The site considered here, on a Hirschia protein annotated as "secreted protein-like", poses a problem of mixed chemistry. Its helices present aromatic and aliphatic side chains alongside acidic and basic ones, so a binder must cover nonpolar surface while accommodating the charges nearby. The starting design is a 71-residue minibinder that meets the site mainly through its first helix.

Target sequence: MRYSFKAIQRSLVFSTLAAASIFITANAQQLSADQSLTIKRDLAGVLGEVHYIRTLCNGSKDQYWRNFMSDFLKHEAISQQRKSLFTAAFNRGYKFQSQRLSRCDSKVAILEVTLASKGRRMAESIAAQYMN

Starting binder sequence: MDDDDDLDDESRAEQALSMLYFALRFFTFIGDKENDNNGDSSSRESAKRDEEELIRLIEKISSRYHLKDDK

A model of the two together, with the target as the first chain:
Amino acid sequence: MRYSFKAIQRSLVFSTLAAASIFITANAQQLSADQSLTIKRDLAGVLGEVHYIRTLCNGSKDQYWRNFMSDFLKHEAISQQRKSLFTAAFNRGYKFQSQRLSRCDSKVAILEVTLASKGRRMAESIAAQYMN
Amino acid sequence: MDDDDDLDDESRAEQALSMLYFALRFFTFIGDKENDNNGDSSSRESAKRDEEELIRLIEKISSRYHLKDDK
Repeated sequence: MRYSFKAIQRSLVFSTLAAASIFITANAQQLSADQSLTIKRDLAGVLGEVHYIRTLCNGSKDQYWRNFMSDFLKHEAISQQRKSLFTAAFNRGYKFQSQRLSRCDSKVAILEVTLASKGRRMAESIAAQYMN
Repeated sequence: MDDDDDLDDESRAEQALSMLYFALRFFTFIGDKENDNNGDSSSRESAKRDEEELIRLIEKISSRYHLKDDK
């Protein structure tokens, strides 16, 4: 897998400290090469969070956000590594809310809408990156 | 953006449209909940403007690249 970018070539006005540059470049190339990938991973996490809310309020048979996640994986998880990354993020988001929320009430319903709005903004941000 | 390095403009537009349609699915959910029983009409109007802006963007990209799927 080629490290994309540009993080190595973002170089810099001064990269005179070669040891520090090499260290930073190795870590930064994953972060900066994968800005859209990072947002996609976080979107999968949001889907996990709202999936918990649905199961809390409607029971485990409610698969609304899980089906959304399944479609998202079909389009975006072009490798096993990406599939594992997104699935892990989904599971972490689900677990995070399961440790905080035990009762379906109006605040949980508001949270579901808030999280959906966050997911919408993430998807728009990814689209904007492709259009540039 | 490793998967973008070799994409041409039409392929980039297809990827952008895919993500915009996911954004629209979020708007559909939000709209359904806003109509149920929340009361804040200012939030509903803001979300509606944002959704209409998104639809216009989808139409612009689809038209410019003559992408064959859906609108």

All structures and changes in binding described here come from computation, and none from experiment. Each variant makes one substitution in the running best, initially the starting design, and is compared with it.

## Variant 1: D4E

The predicted effect of D4E is neutral. Asp4, in the binder's N-terminal loop, rests against target Tyr130, whereas the longer glutamate finds no consistent partner. That contact appears to contribute little, and Asp4 stays.

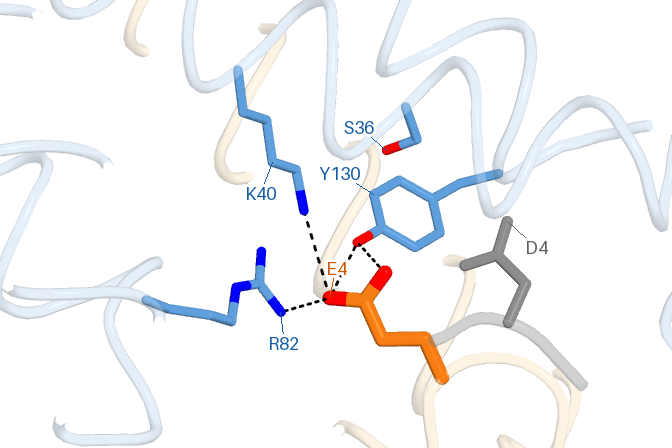
D4E near target Ser36, Lys40, Arg82 and Tyr130, with the old binder overlaid on the new pose; in the close-ups the old side chain is gray, the new one orange and target residues blue. These views use one predicted model apiece and draw its polar contacts as dashes; the text counts only contacts that most of the models share.

## Variant 2: I30L

I30L, in the first helix, also has a neutral predicted effect. Binder Ile30 lies against target Ala116 and Ser117, while leucine keeps Ala116 and exchanges Ser117 for Val113. Either isomer seems able to cover this patch of small side chains, and the running best is unchanged.

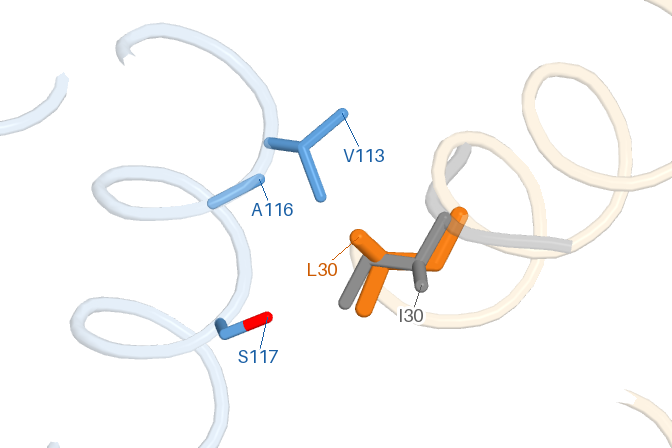
I30L with target Val113, Ala116 and Ser117.

## Variant 3: Q15I

For Q15I, the predicted effect is negative. Both glutamine and isoleucine touch target Tyr130 from the first helix, but the binder settles in a different position. A branched, wholly nonpolar side chain may fit here less well than a flexible, polar one, although the shared contact does not reveal why. Gln15 is retained.

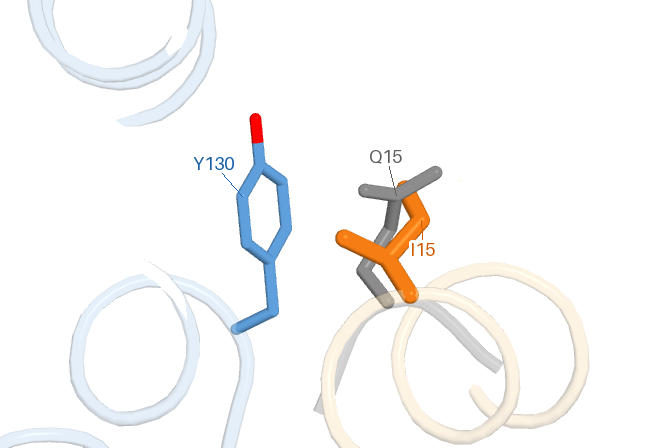
Q15I beside target Tyr130, with the old binder overlaid on the new pose.

## Variant 4: F26Y

F26Y has a negative predicted effect. Binder Phe26, in the first helix, sits among target Leu43, Leu47, Trp65, Phe68, Ala116, Gly119 and Arg120. The binder is repositioned in the variant, with Tyr26 lying against target Tyr64, Asn67 and Phe68 and hydrogen bonding to Tyr64 and Asp71. The largely nonpolar pocket probably cannot accommodate a hydroxyl, and the substitution is dropped.

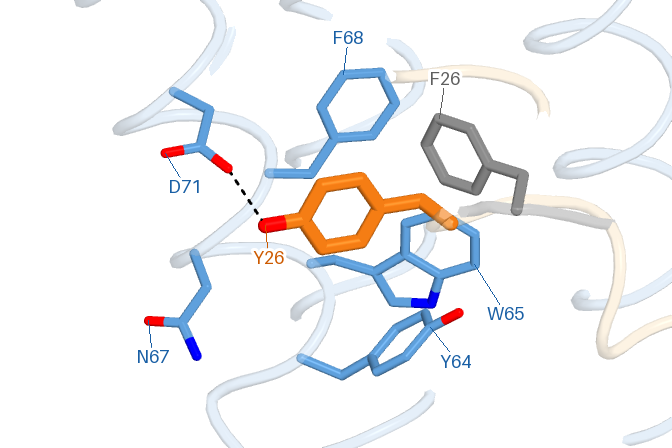
F26Y with target Tyr64, Trp65, Asn67, Phe68 and Asp71, the old binder overlaid on the new pose.

## Variant 5: R12S

With R12S, the predicted effect is negligible. Arg12, early in the binder's first helix, lies along target Tyr130 and hydrogen bonds to its backbone, whereas serine only grazes that residue. An exposed hydrogen bond competes with water, which may explain why its loss costs so little. The running best keeps Arg12.

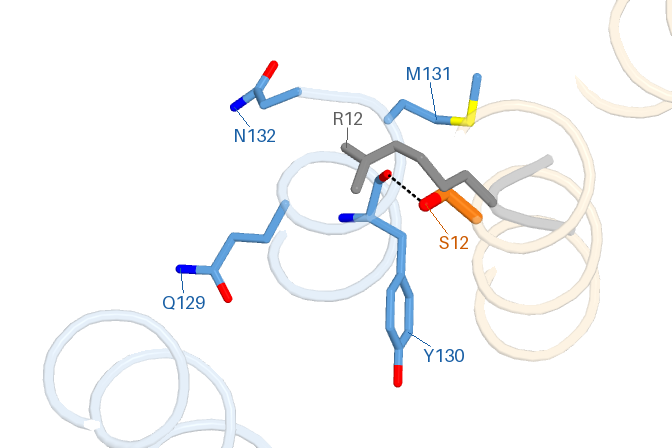
R12S with target Gln129, Tyr130, Met131 and Asn132.

## Variant 6: Q15K

The predicted effect of Q15K is positive. Lysine preserves the contact that glutamine makes with target Tyr130 and adds a hydrogen bond to the backbone of target His75. Binder Met19 now reaches Tyr130 too. Lysine plausibly suits this position because its hydrocarbon stem can lie against the ring while its amine reaches a polar partner, which isoleucine cannot do. This variant becomes the running best.

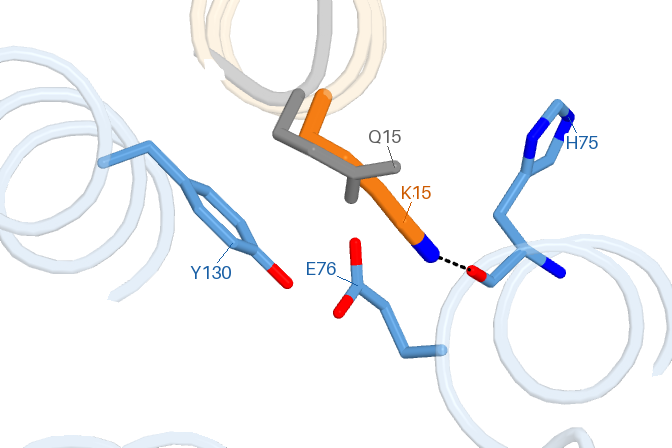
Q15K with target His75, Glu76 and Tyr130.

## Variant 7: M19F

M19F gives a negative predicted effect. From the first helix, binder Met19 contacts target Phe72, Glu76, Ala123, Ile126, Ala127 and Tyr130. Phenylalanine keeps all of these and adds Lys40, but binder Ala16 loses target Ala127, and the salt bridge from binder Asp2 to target Arg82 disappears. The rigid ring may fit less comfortably than flexible methionine, which is kept.

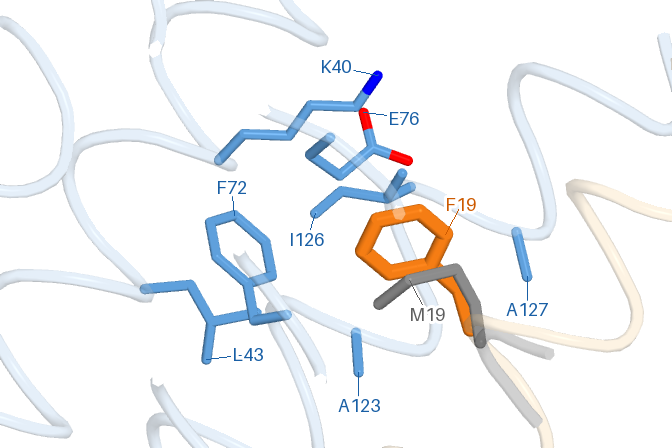
M19F among target Lys40, Leu43, Phe72, Glu76, Ala123, Ile126 and Ala127.

## Variant 8: A23V

For A23V, also in the first helix, the predicted effect is negative. Binder Ala23 only brushes target Arg120, Ala123 and Glu124. Valine makes fuller contact with the latter two, but binder Ala16 comes away from target Ala127 and Met131. This suggests that extra bulk props the helices apart, and alanine stays.

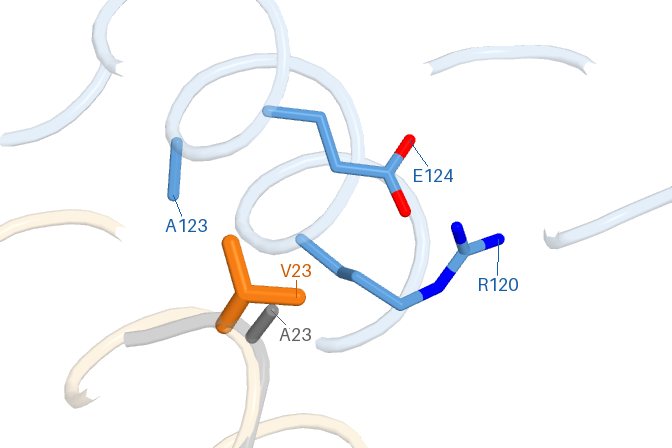
A23V with target Arg120, Ala123 and Glu124, the old binder overlaid on the new pose.

## Variant 9: D2S

D2S is neutral in its predicted effect. Asp2, in the binder's N-terminal loop, forms a salt bridge with target Arg82 and a hydrogen bond with Ser79, while serine makes no lasting contact. Ordering a flexible terminus may cost about as much as these interactions return. The substitution is not adopted.

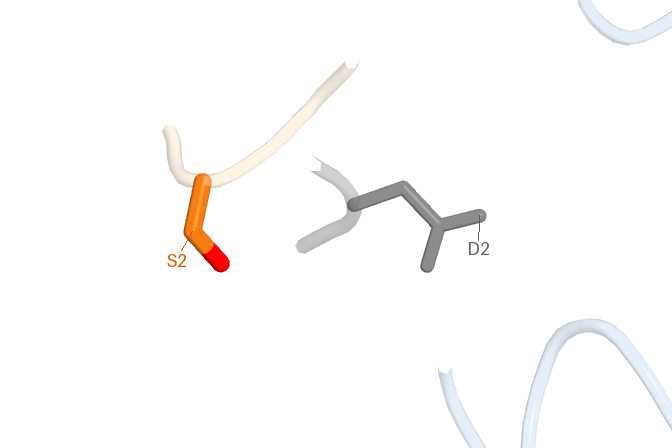
D2S, with the old binder overlaid on the new pose and no target residue near enough to show.

## Variant 10: S43L

S43L, in the binder's second helix, has a positive predicted effect. Neither serine nor leucine consistently touches the target, so the benefit is presumably indirect. Binder Leu20 gains contact with target Glu124, binder Asp50 forms a salt bridge with target Arg120, and binder Lys33 no longer lies near the like charge of target Arg54. Leucine favors helices more than serine does and may steady the binder's fold. The running best now carries Q15K and S43L.

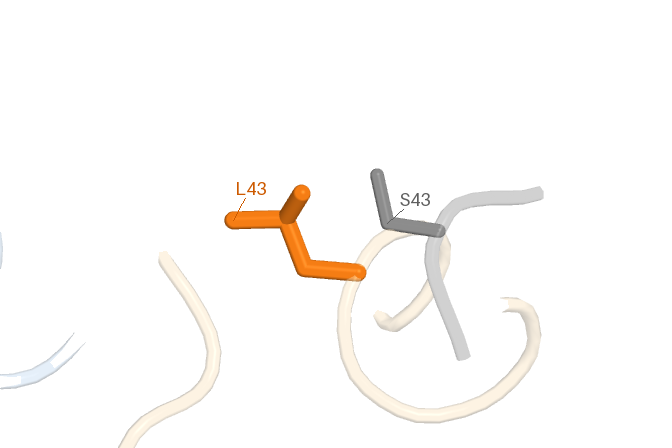
S43L, with no target residue near enough to show.

## Variant 11: M19F

When M19F is made in this new background, the predicted effect is again negative. Phenylalanine once more keeps methionine's partners and adds target Lys40, but this time binder Lys15 loses its hydrogen bond to the backbone of target His75. In both backgrounds, the ring seems to gain contact at the expense of other residues. Met19 remains.

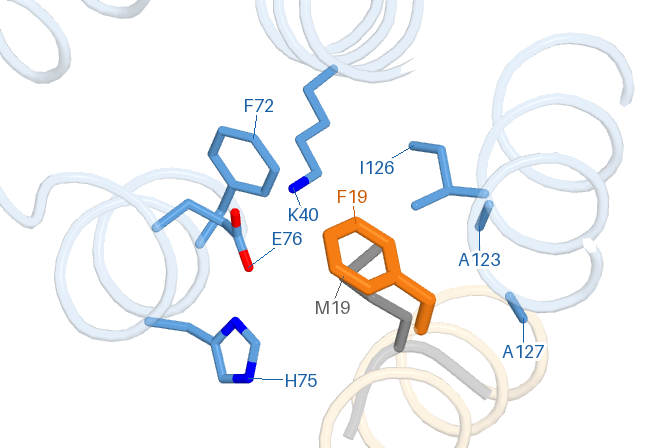
M19F among target Lys40, Phe72, His75, Glu76, Ala123, Ile126 and Ala127.

## Variant 12: F22R

The predicted effect of F22R is strongly negative. Binder Phe22, in the first helix, nestles against target Leu43, Phe68, Asp71 and Phe72. Arginine keeps Phe68, forms a salt bridge with Asp71 and hydrogen bonds to His75 and the Asp71 backbone, but gives up Leu43 and Phe72. Binder Met19 and Phe29 also lose target Tyr130 and Tyr64, respectively. The new polar interactions apparently fall well short of replacing a buried aromatic ring, and Phe22 is retained.

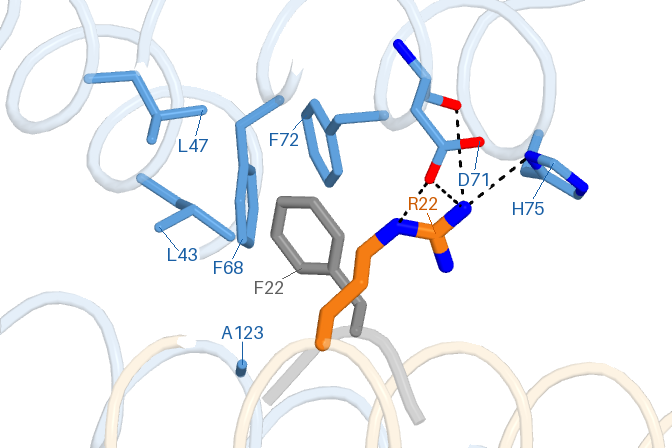
F22R with target Leu43, Leu47, Phe68, Asp71, Phe72, His75 and Ala123.

## Variant 13: R64M

R64M, in the binder's second helix, produces a negligible predicted effect. Neither side chain engages the target persistently, so the charge here seems to matter little. The running best stands.

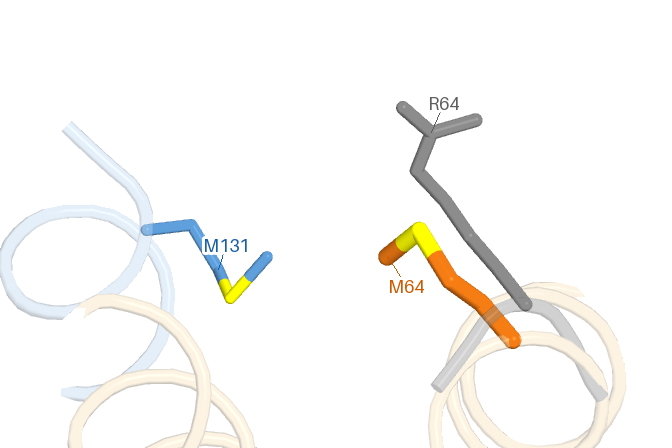
R64M near target Met131.

## Variant 14: N37I

For N37I, the predicted effect is negative. Asn37, in the loop between the binder's helices, touches target Ile110, and isoleucine extends this contact to Ala109. However, binder Leu20 leaves target Glu124, and salt bridges from binder Lys15 and Asp50 to target Glu76 and Arg120, respectively, are lost. Asparagine adopts loop conformations that are difficult for isoleucine, so the substitution may disturb how the helices sit. It is not kept.

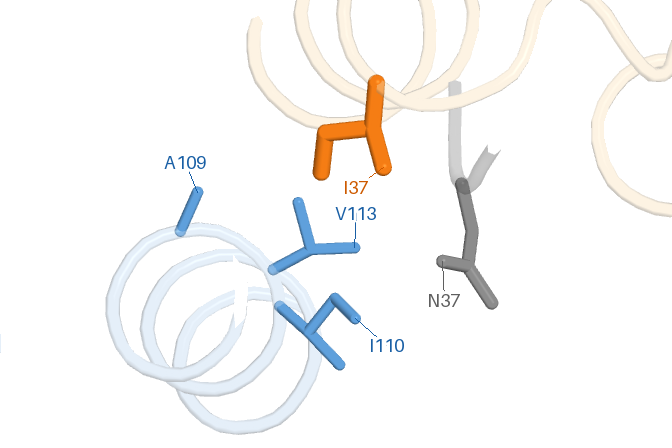
N37I with target Ala109, Ile110 and Val113.

## Variant 15: L20H

L20H carries a negative predicted effect. From the first helix, binder Leu20 leans against target Glu124 and Ala127. Histidine keeps Ala127 and hydrogen bonds to Glu124, while binder Lys33 again comes close to the like-charged target Arg54. Nonpolar coverage seems to be worth more here than the hydrogen bond, and leucine stays.

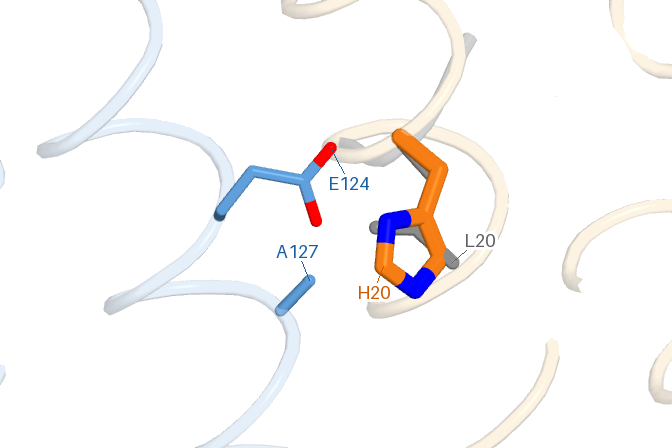
L20H with target Glu124 and Ala127.

## Variant 16: F29Y

With F29Y, the predicted effect is negative. Binder Phe29, late in the first helix, contacts target Tyr64, Trp65, Glu112, Val113 and Ala116. Tyrosine hydrogen bonds to target Arg54 and Glu112 but loses Val113 and Ala116, perhaps because satisfying the hydroxyl draws the ring away from them. The contacts gained with S43L also disappear, and binder Lys33 returns toward Arg54. Phe29 is kept.

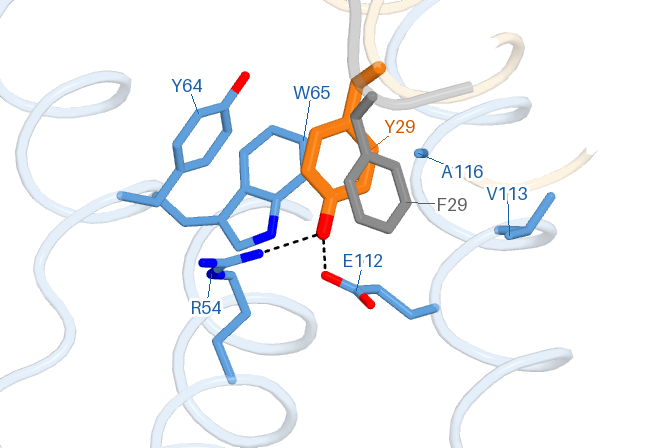
F29Y with target Arg54, Tyr64, Trp65, Glu112, Val113 and Ala116.

## Variant 17: F26Y

Repeated in the presence of Q15K and S43L, F26Y again has a negative predicted effect. Phenylalanine fills the pocket lined by target Leu47, Trp65, Phe68, Ala116, Gly119 and Arg120, whereas tyrosine holds no consistent contact. Binder Lys15, Met19 and Ile30 also lose target Glu76, Tyr130 and Ser117, respectively. Tyrosine vacates the pocket in both backgrounds, supporting the inference that a hydroxyl does not suit it, and Phe26 remains.

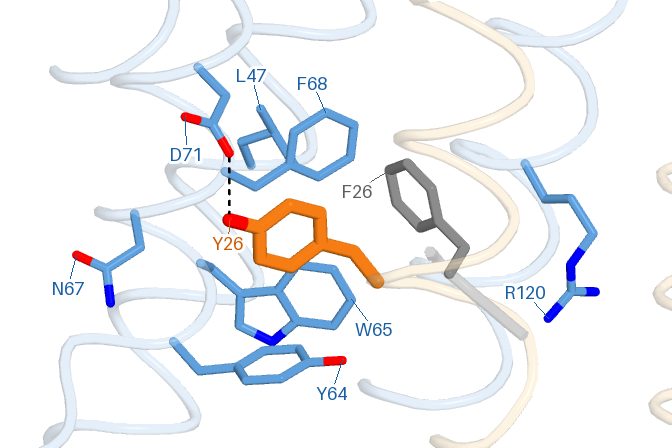
F26Y with target Leu47, Tyr64, Trp65, Asn67, Phe68, Asp71 and Arg120.

## What the target asks of a binder

The best design overall is variant 10, which combines Q15K and S43L. Its predicted binding is far better than that of the starting design, and its interface is modelled with confidence.

Final binder sequence: MDDDDDLDDESRAEKALSMLYFALRFFTFIGDKENDNNGDSSLRESAKRDEEELIRLIEKISSRYHLKDDK

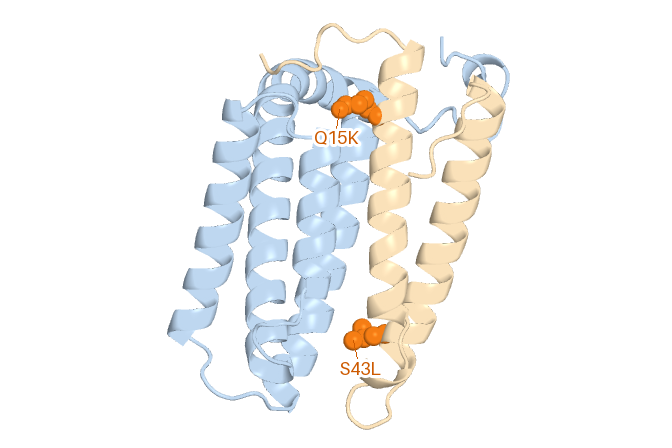
The final complex, with the target pale blue, the binder pale orange and the side chains that differ from the start shown as orange spheres.

The predictions favor a nonpolar face on the binder's first helix, built around Met19, Phe22, Phe26 and Phe29. Phenylalanine is preferred at 22, against target Phe68 and Phe72; at 26, in the pocket by Leu47 and Trp65; and at 29, beside Tyr64 and Val113. Around these rings, the binder does best with flexible methionine at 19, leucine at 20 and a small alanine at 23, while isoleucine and leucine serve about equally at 30.

At the edge of this face, the predictions favor binder Lys15, which spans target Tyr130, His75 and Glu76. Away from it, they favor asparagine in the binder's loop at 37 and leucine in its second helix at 43, probably for structural reasons. Binder positions 2, 4, 12 and 64 tolerate the substitutions tried. The changes to avoid are a charge or hydroxyl in place of the central phenylalanines, a polar ring at 20, isoleucine at 15 or 37, and extra bulk at 19 or 23. Many of these create new contacts, yet predicted binding worsens as existing ones are lost.